Biochemist: A phenylalanine sits between acidic residues on a loop of our target, a bacterial protein with a tyrosine-specific phosphatase domain. What does such a site ask of a 71-residue minibinder?

Target: MKLVEPTDGIPINGIDVPRELYWVVSSPAPLAGMRYPQGDFPWPSLHAAGFSYVVSLHPGSYNPAPLELLFAEQLEDLFSGDPPADVNSERAKVERAVSAVLEAWRSGHGVVVHCVGGRGRTGTVLGCVLRELGFSAAEVIDFLDRVHKTRGKSGWPEAKWQSEFVDHWKTHA

Starting binder: VIKSILRDMNKEELEELLDFVDDDPSEDFLEEILEREGRRRRGRRGRRERRRELRRAKNELQRELVRLLDQ

A model of the two together, with the target as the first chain:
Amino acid sequence: MKLVEPTDGIPINGIDVPRELYWVVSSPAPLAGMRYPQGDFPWPSLHAAGFSYVVSLHPGSYNPAPLELLFAEQLEDLFSGDPPADVNSERAKVERAVSAVLEAWRSGHGVVVHCVGGRGRTGTVLGCVLRELGFSAAEVIDFLDRVHKTRGKSGWPEAKWQSEFVDHWKTHA
Amino acid sequence: VIKSILRDMNKEELEELLDFVDDDPSEDFLEEILEREGRRRRGRRGRRERRRELRRAKNELQRELVRLLDQ
Repeated sequence: MKLVEPTDGIPINGIDVPRELYWVVSSPAPLAGMRYPQGDFPWPSLHAAGFSYVVSLHPGSYNPAPLELLFAEQLEDLFSGDPPADVNSERAKVERAVSAVLEAWRSGHGVVVHCVGGRGRTGTVLGCVLRELGFSAAEVIDFLDRVHKTRGKSGWPEAKWQSEFVDHWKTHA
Repeated sequence: VIKSILRDMNKEELEELLDFVDDDPSEDFLEEILEREGRRRRGRRGRRERRRELRRAKNELQRELVRLLDQ
């Protein structure tokens, strides 16, 4: 299983890869992050690319059919770099999101994770998933930073708490 | 308040603003939003309190943008 470099992402009709959606792994099942699905987001094209489930870290009212909304809980945008206002609640939410992603993905289903920009909060959840899949913290943090710089963003993490959370993640495997 | 700032924006403008806000908008931008709402002008504030206010403003702006774009 290999991380997909942001410049090597598989094209998806109607979606800007990697600006809107970036691949994380493509095998044995698709795993991706993306920004908030705006406008006439082409959900059928995402489904045709092998994605079955959406994990939302910033809930909205879109209809993701034919994908299924697997999880929807609000994570805090950590603008300014300070930790979450309620660290214990945020940790629990991240843990639940990671469990939802892993359960679906390990069952052979493609999963996409989003927040608003697909960067800070999405990177935290995807980072912890990658830790559970056997990648080191250094590999994960460096990969997420490369991805978001390639997307034209300020890299990853958005806040120190996010990279520390991934670094300190205790794997169950 | 934030709703009044956004009320005249079309869908394309709202989408561009959402993308802009996501990539660490300047504190000056967020302070301008708070000034238009009349919230920032109260007394002096420490750095931590100011950062918490700006974070809340960003989060509120993102929520309202998502709400409007989802309509």

Structural biologist: That is the target's F79, which meets the binder's third and fourth helices. All the structures and outcomes I describe are computed predictions, not measurements.

Biochemist: Would the D19→N, D24→T mutant be a stronger or a weaker candidate?

Structural biologist: Far weaker, the prediction suggests. Binder D19 and D24 originally form salt bridges with target K153 and R119, respectively. Losing both charges may be the problem, but the mutant cannot be placed reliably, so its contacts are unknown. The starting binder remains the working design.

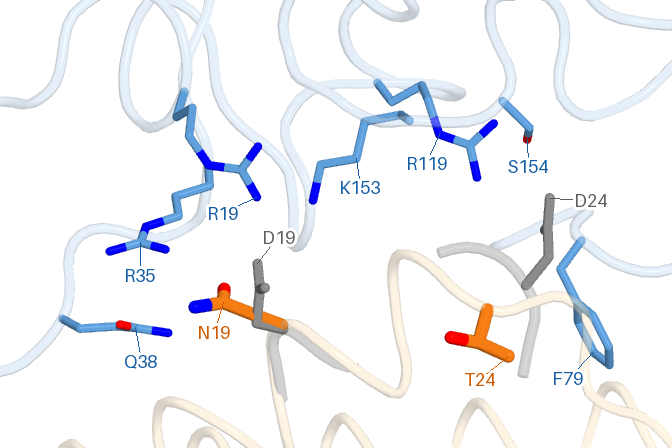
D19→N and D24→T near target R119 and K153, with old side chains gray, new ones orange and target residues blue. Each close-up shows one of several predicted models, with close polar atoms joined by dashes; the text counts only contacts that most of the models share.

Biochemist: Is the P25→G, Q62→E mutant predicted to be the better binder?

Structural biologist: Yes, far better, and it becomes the working design. Glycine gives up the proline's contact with target F79. On helix 4, E62 loses the glutamine's hydrogen bond to target D77 but gains a salt bridge with target R121. That pairing may outweigh repulsion from D77, although neither mutation is tested alone.

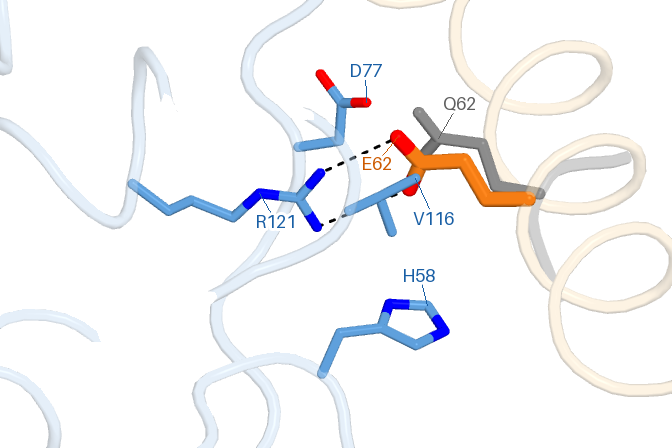
Q62→E with target H58, D77, V116 and R121.

Biochemist: Does K11→A with E15→I enhance binding?

Structural biologist: No, predicted binding is about the same, and neither is kept. On helix 2, alanine loses the lysine's salt bridge to target D40, while isoleucine removes a negative charge near D40 and still touches target Q38. The effects may cancel.

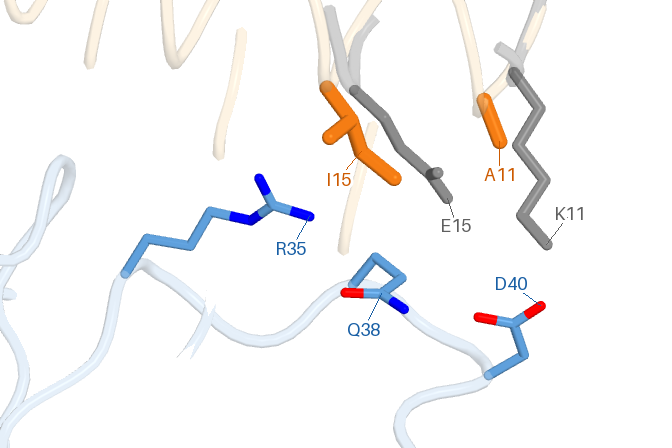
K11→A and E15→I with target R35, Q38 and D40.

Biochemist: Would D19→S with R51→Y make the binder better?

Structural biologist: Probably not; it looks far worse in the model. Serine replaces the aspartate's salt bridges to target R19 and R35 with a hydrogen bond to R35. Tyrosine stays against target S80 but loses the arginine's bridge to target D82. Neutral groups seem poor substitutes for these charge pairs.

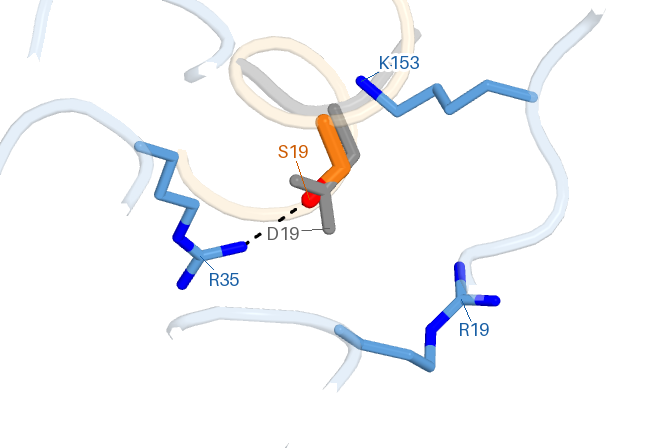
D19→S with target R19, R35 and K153.

Biochemist: What happens when the binder carries E15→D and D23→E?

Structural biologist: Predicted binding improves, and both join the working design. Binder E15 lies against target Q38, near the acidic D40; the shorter D15 instead pairs with target R19 and R35, despite nearby target E20. In the binder's loop, D23 has no lasting partner, whereas the longer E23 reaches target K153. Either new pairing could explain the gain.

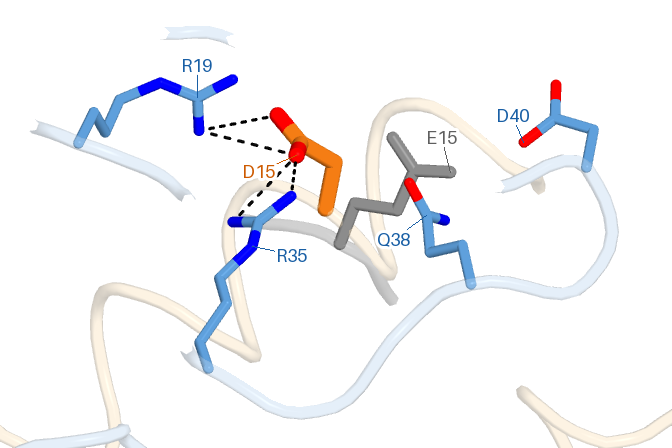
E15→D with target R19, R35, Q38 and D40.

Biochemist: Does L18→W with L54→F sacrifice binding strength?

Structural biologist: Yes, a large loss is predicted. Tryptophan touches the same target residues as the leucine, R35, Y36 and V116, while binder position 54 largely loses contact with target F79. The bulky rings may fit poorly, but the contacts do not fully explain so large a drop.

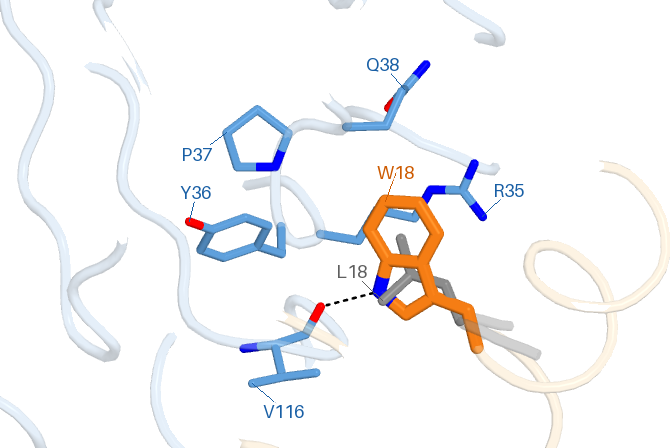
L18→W with target R35, Y36 and V116.

Biochemist: Would R51→K with L69→I give a stronger or a weaker candidate?

Structural biologist: Neither; it is modelled as equivalent, so the working design stands. Lysine preserves the salt bridge to target D82. Isoleucine still rests against target Y36 and Q38, though a backbone hydrogen bond to target G39 goes. Conserving charge and hydrophobic character apparently suffices.

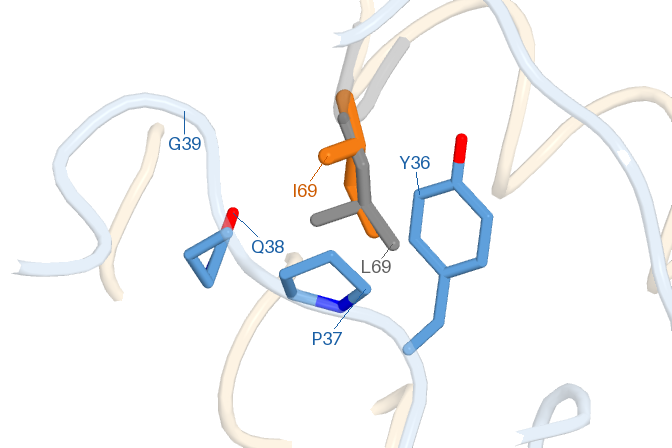
L69→I with target Y36, P37, Q38 and G39.

Biochemist: Is the I2→V, S26→I mutant predicted to bind better?

Structural biologist: No, comparably, and it is not carried forward. Binder position 2, on helix 1, has no persistent target contact either way. On helix 3, I26 settles against target F79, which the serine only grazes, yet that brings no evident benefit.

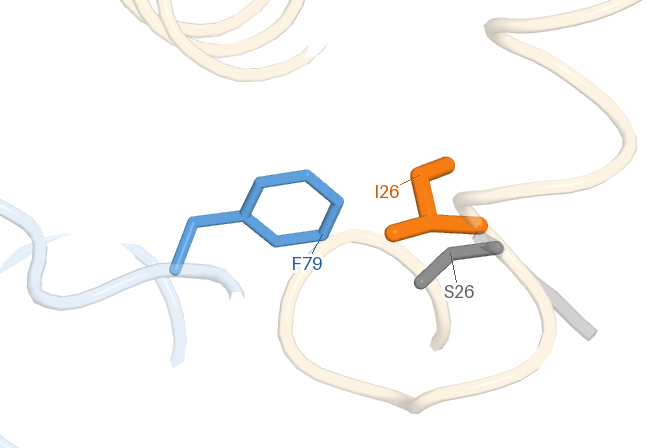
S26→I with target F79.

Biochemist: Does R55→K with D70→Q enhance binding?

Structural biologist: No, it reduces predicted binding. Binder R55 pairs with target E76 and hydrogen-bonds to the target backbone at L78, F79, D82 and P83. Lysine keeps the salt bridge but not that network, probably because it lacks arginine's broad guanidinium group. Glutamine also loses the aspartate's hydrogen bonds to target Y36 and S61, so both mutations may contribute.

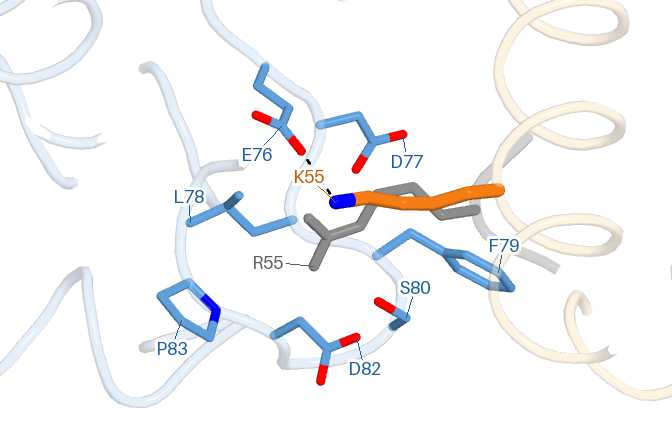
R55→K with target E76, L78, F79, D82 and P83.

Biochemist: Would E62→Y with L69→Y improve the binder?

Structural biologist: Probably not; the prediction is far worse. Binder Y62 still touches target D77 and V116 but cannot form the salt bridge to target R121. Binder Y69 adds contact with target P37 and a hydrogen bond to target Q38. The lost charge pair or the added bulk may outweigh those gains.

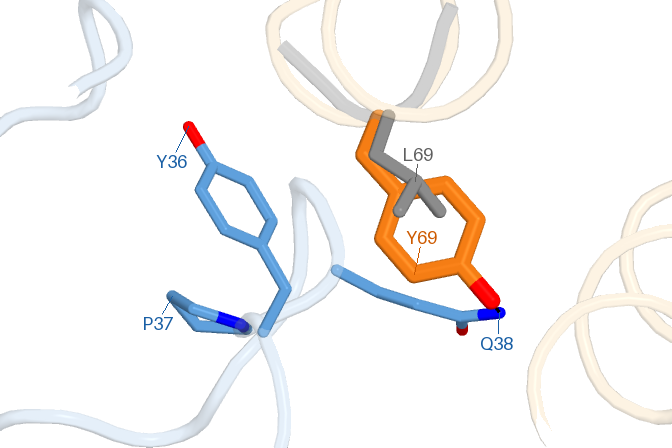
L69→Y with target Y36, P37 and Q38.

Biochemist: What happens to binding with K58→P and L69→I?

Structural biologist: It is predicted to deteriorate sharply. Proline keeps the lysine's contact with target F79 but loses its salt bridge to target D77, and may distort helix 4. Isoleucine again touches target Y36 and Q38. Since it is tolerated alongside R51→K, proline is the likelier cause.

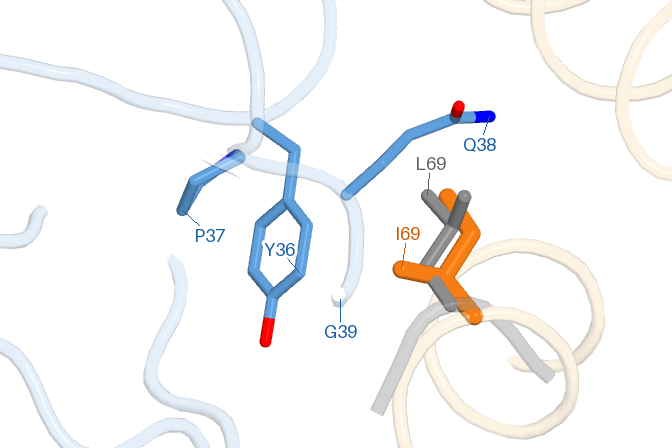
L69→I with target Y36, P37, Q38 and G39.

Biochemist: Does R55→Y with K58→E cost binding strength?

Structural biologist: Yes, predicted strength falls. Tyrosine hydrogen-bonds to target E76 but loses the arginine's salt bridge and backbone network. Glutamate puts a negative charge beside target D77, where lysine supplies a positive one. Both plausibly suit this acidic loop less well.

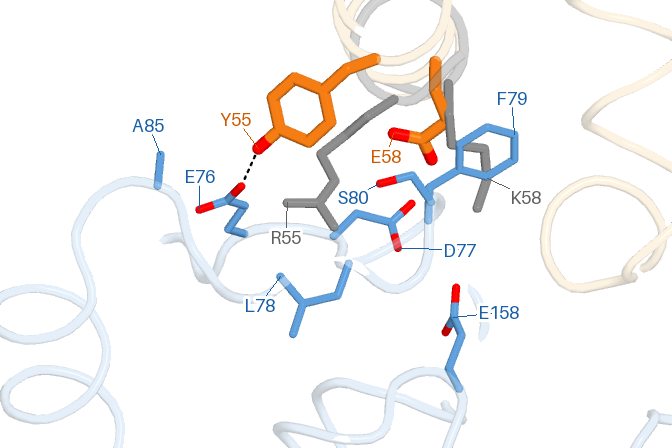
R55→Y and K58→E with target E76, D77 and F79.

Biochemist: Is the D15→L, R51→E mutant a stronger or a weaker candidate?

Structural biologist: Weaker, by the prediction. Leucine lies against target R35 and Q38, without the aspartate's salt bridges to target R19 and R35. At binder position 51, attraction to target D82 turns into a meeting of like charges. Poorer charge matching at either spot could be responsible.

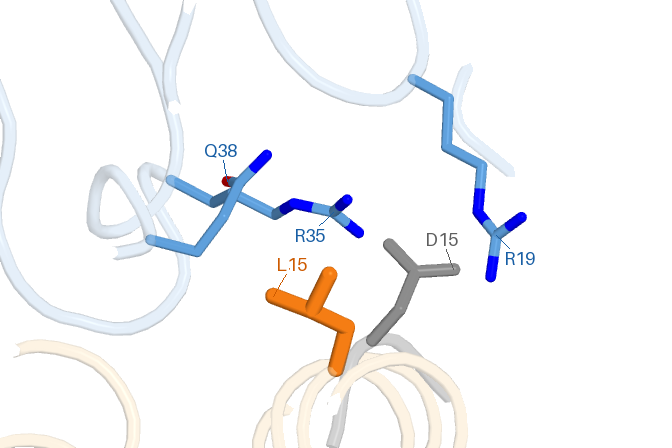
D15→L with target R19, R35 and Q38.

Biochemist: Is D15→E with L54→M predicted to be better?

Structural biologist: No, worse. Methionine preserves the contact with target F79, while glutamate leaves target R19 and R35 and returns to the neighbourhood of target Q38 and D40. That suggests length matters as well as charge at binder position 15, though methionine may share the blame.

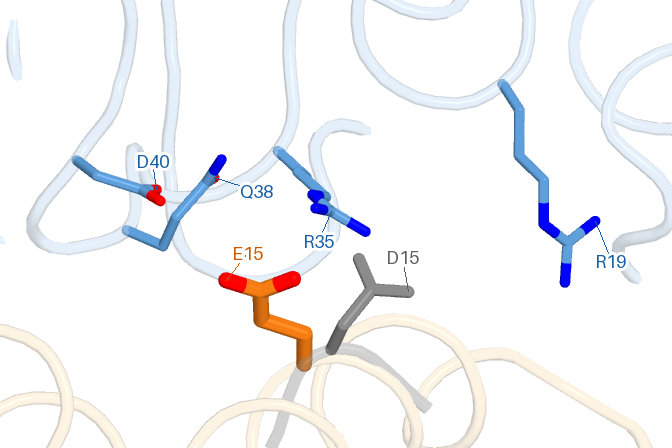
D15→E with target R19, R35, Q38 and D40.

Biochemist: Does R55→Q with L69→K enhance binding?

Structural biologist: No, computed binding declines. Glutamine makes its own hydrogen bonds to target D77, F79 and S80, but lacks the arginine's salt bridge to target E76. Lysine keeps the leucine's contacts and adds a hydrogen bond to target Q38. These new bonds apparently do not make up for what is lost.

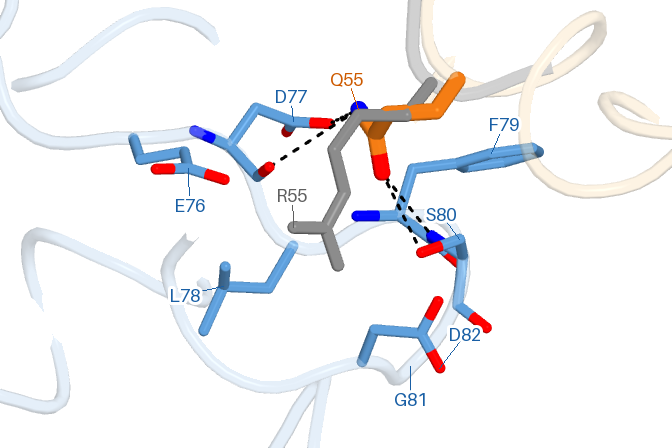
R55→Q with target E76, D77, F79 and S80.

Biochemist: Would L65→N with D70→G make the binder better?

Structural biologist: Probably not; it is predicted to be far worse. Binder L65 only brushes target V116, while binder D70 hydrogen-bonds to target Y36 and S61. Glycine removes that side chain, and both replacements could destabilize helix 4. With no dependable bound arrangement for the mutant, this remains conjecture.

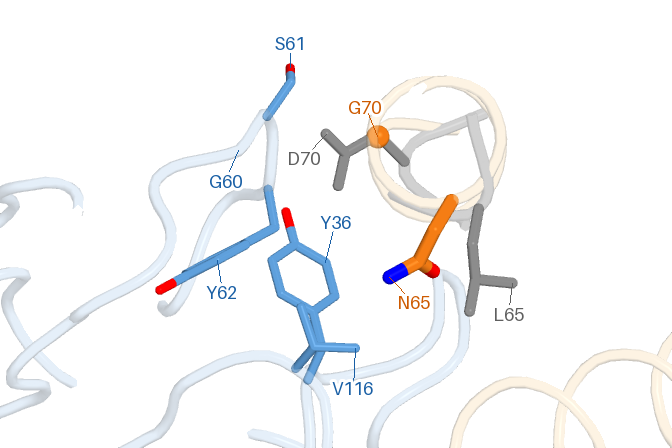
L65→N and D70→G with target Y36, S61 and V116.

Biochemist: What happens when the binder carries E23→Q and R55→M?

Structural biologist: Binding is expected to weaken. Glutamine loses the salt bridge to target K153 and scarcely reaches it. Methionine rests against target S80 with none of the arginine's polar bonds. Either loss could matter.

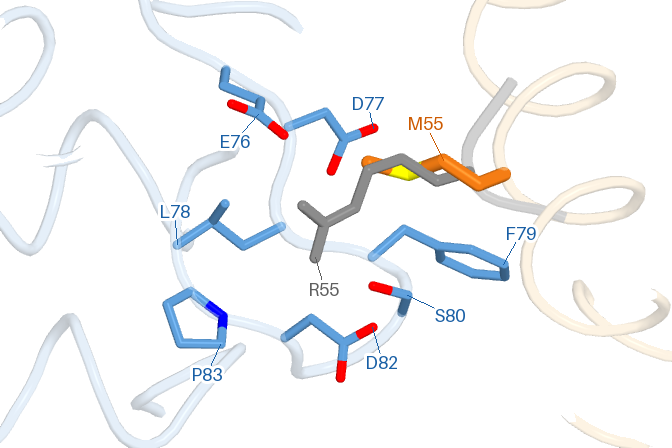
R55→M with target E76, F79, S80 and D82.

Biochemist: Which design comes out best overall?

Structural biologist: The one carrying E15→D, D23→E, P25→G and Q62→E. It is predicted to bind far better than the starting binder, with a confidently modelled interface.

Final binder: VIKSILRDMNKEELDELLDFVDEDGSEDFLEEILEREGRRRRGRRGRRERRRELRRAKNELERELVRLLDQ

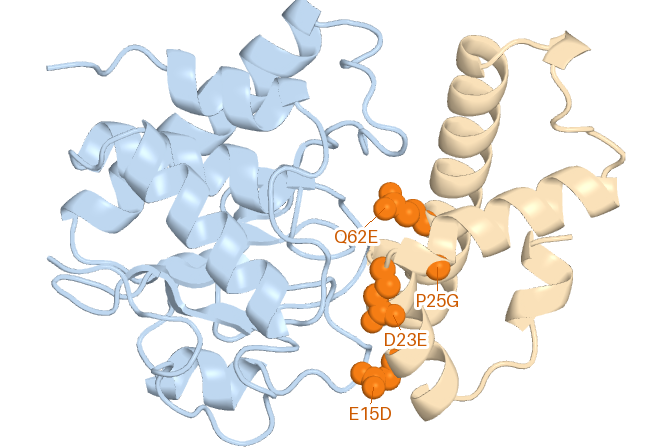
The final complex, with the target pale blue, the binder pale orange and side chains that differ from the start as orange spheres.

Biochemist: So what does this target want from a binder?

Structural biologist: The predictions favor charges matched to each patch, although paired mutations leave individual contributions uncertain. The target's basic residues call for acids on the binder: aspartates at 15 and 19 for target R19 and R35, glutamate at 23 for target K153, and glutamate at 62 for target R121. Its acidic loop calls for bases: arginine at 55 for target E76 and the loop backbone, lysine at 58 for target D77, and arginine or lysine at 51 for target D82.

Around these, the models favor aliphatic side chains, with binder L18 against target Y36 and V116, binder L54 against target F79, and leucine or isoleucine at 69. Binder D70 adds hydrogen bonds to target Y36 and S61. The predictions argue against neutralizing or reversing those charges, replacing binder R55, introducing large aromatic rings at this interface, or putting proline or glycine into helix 4.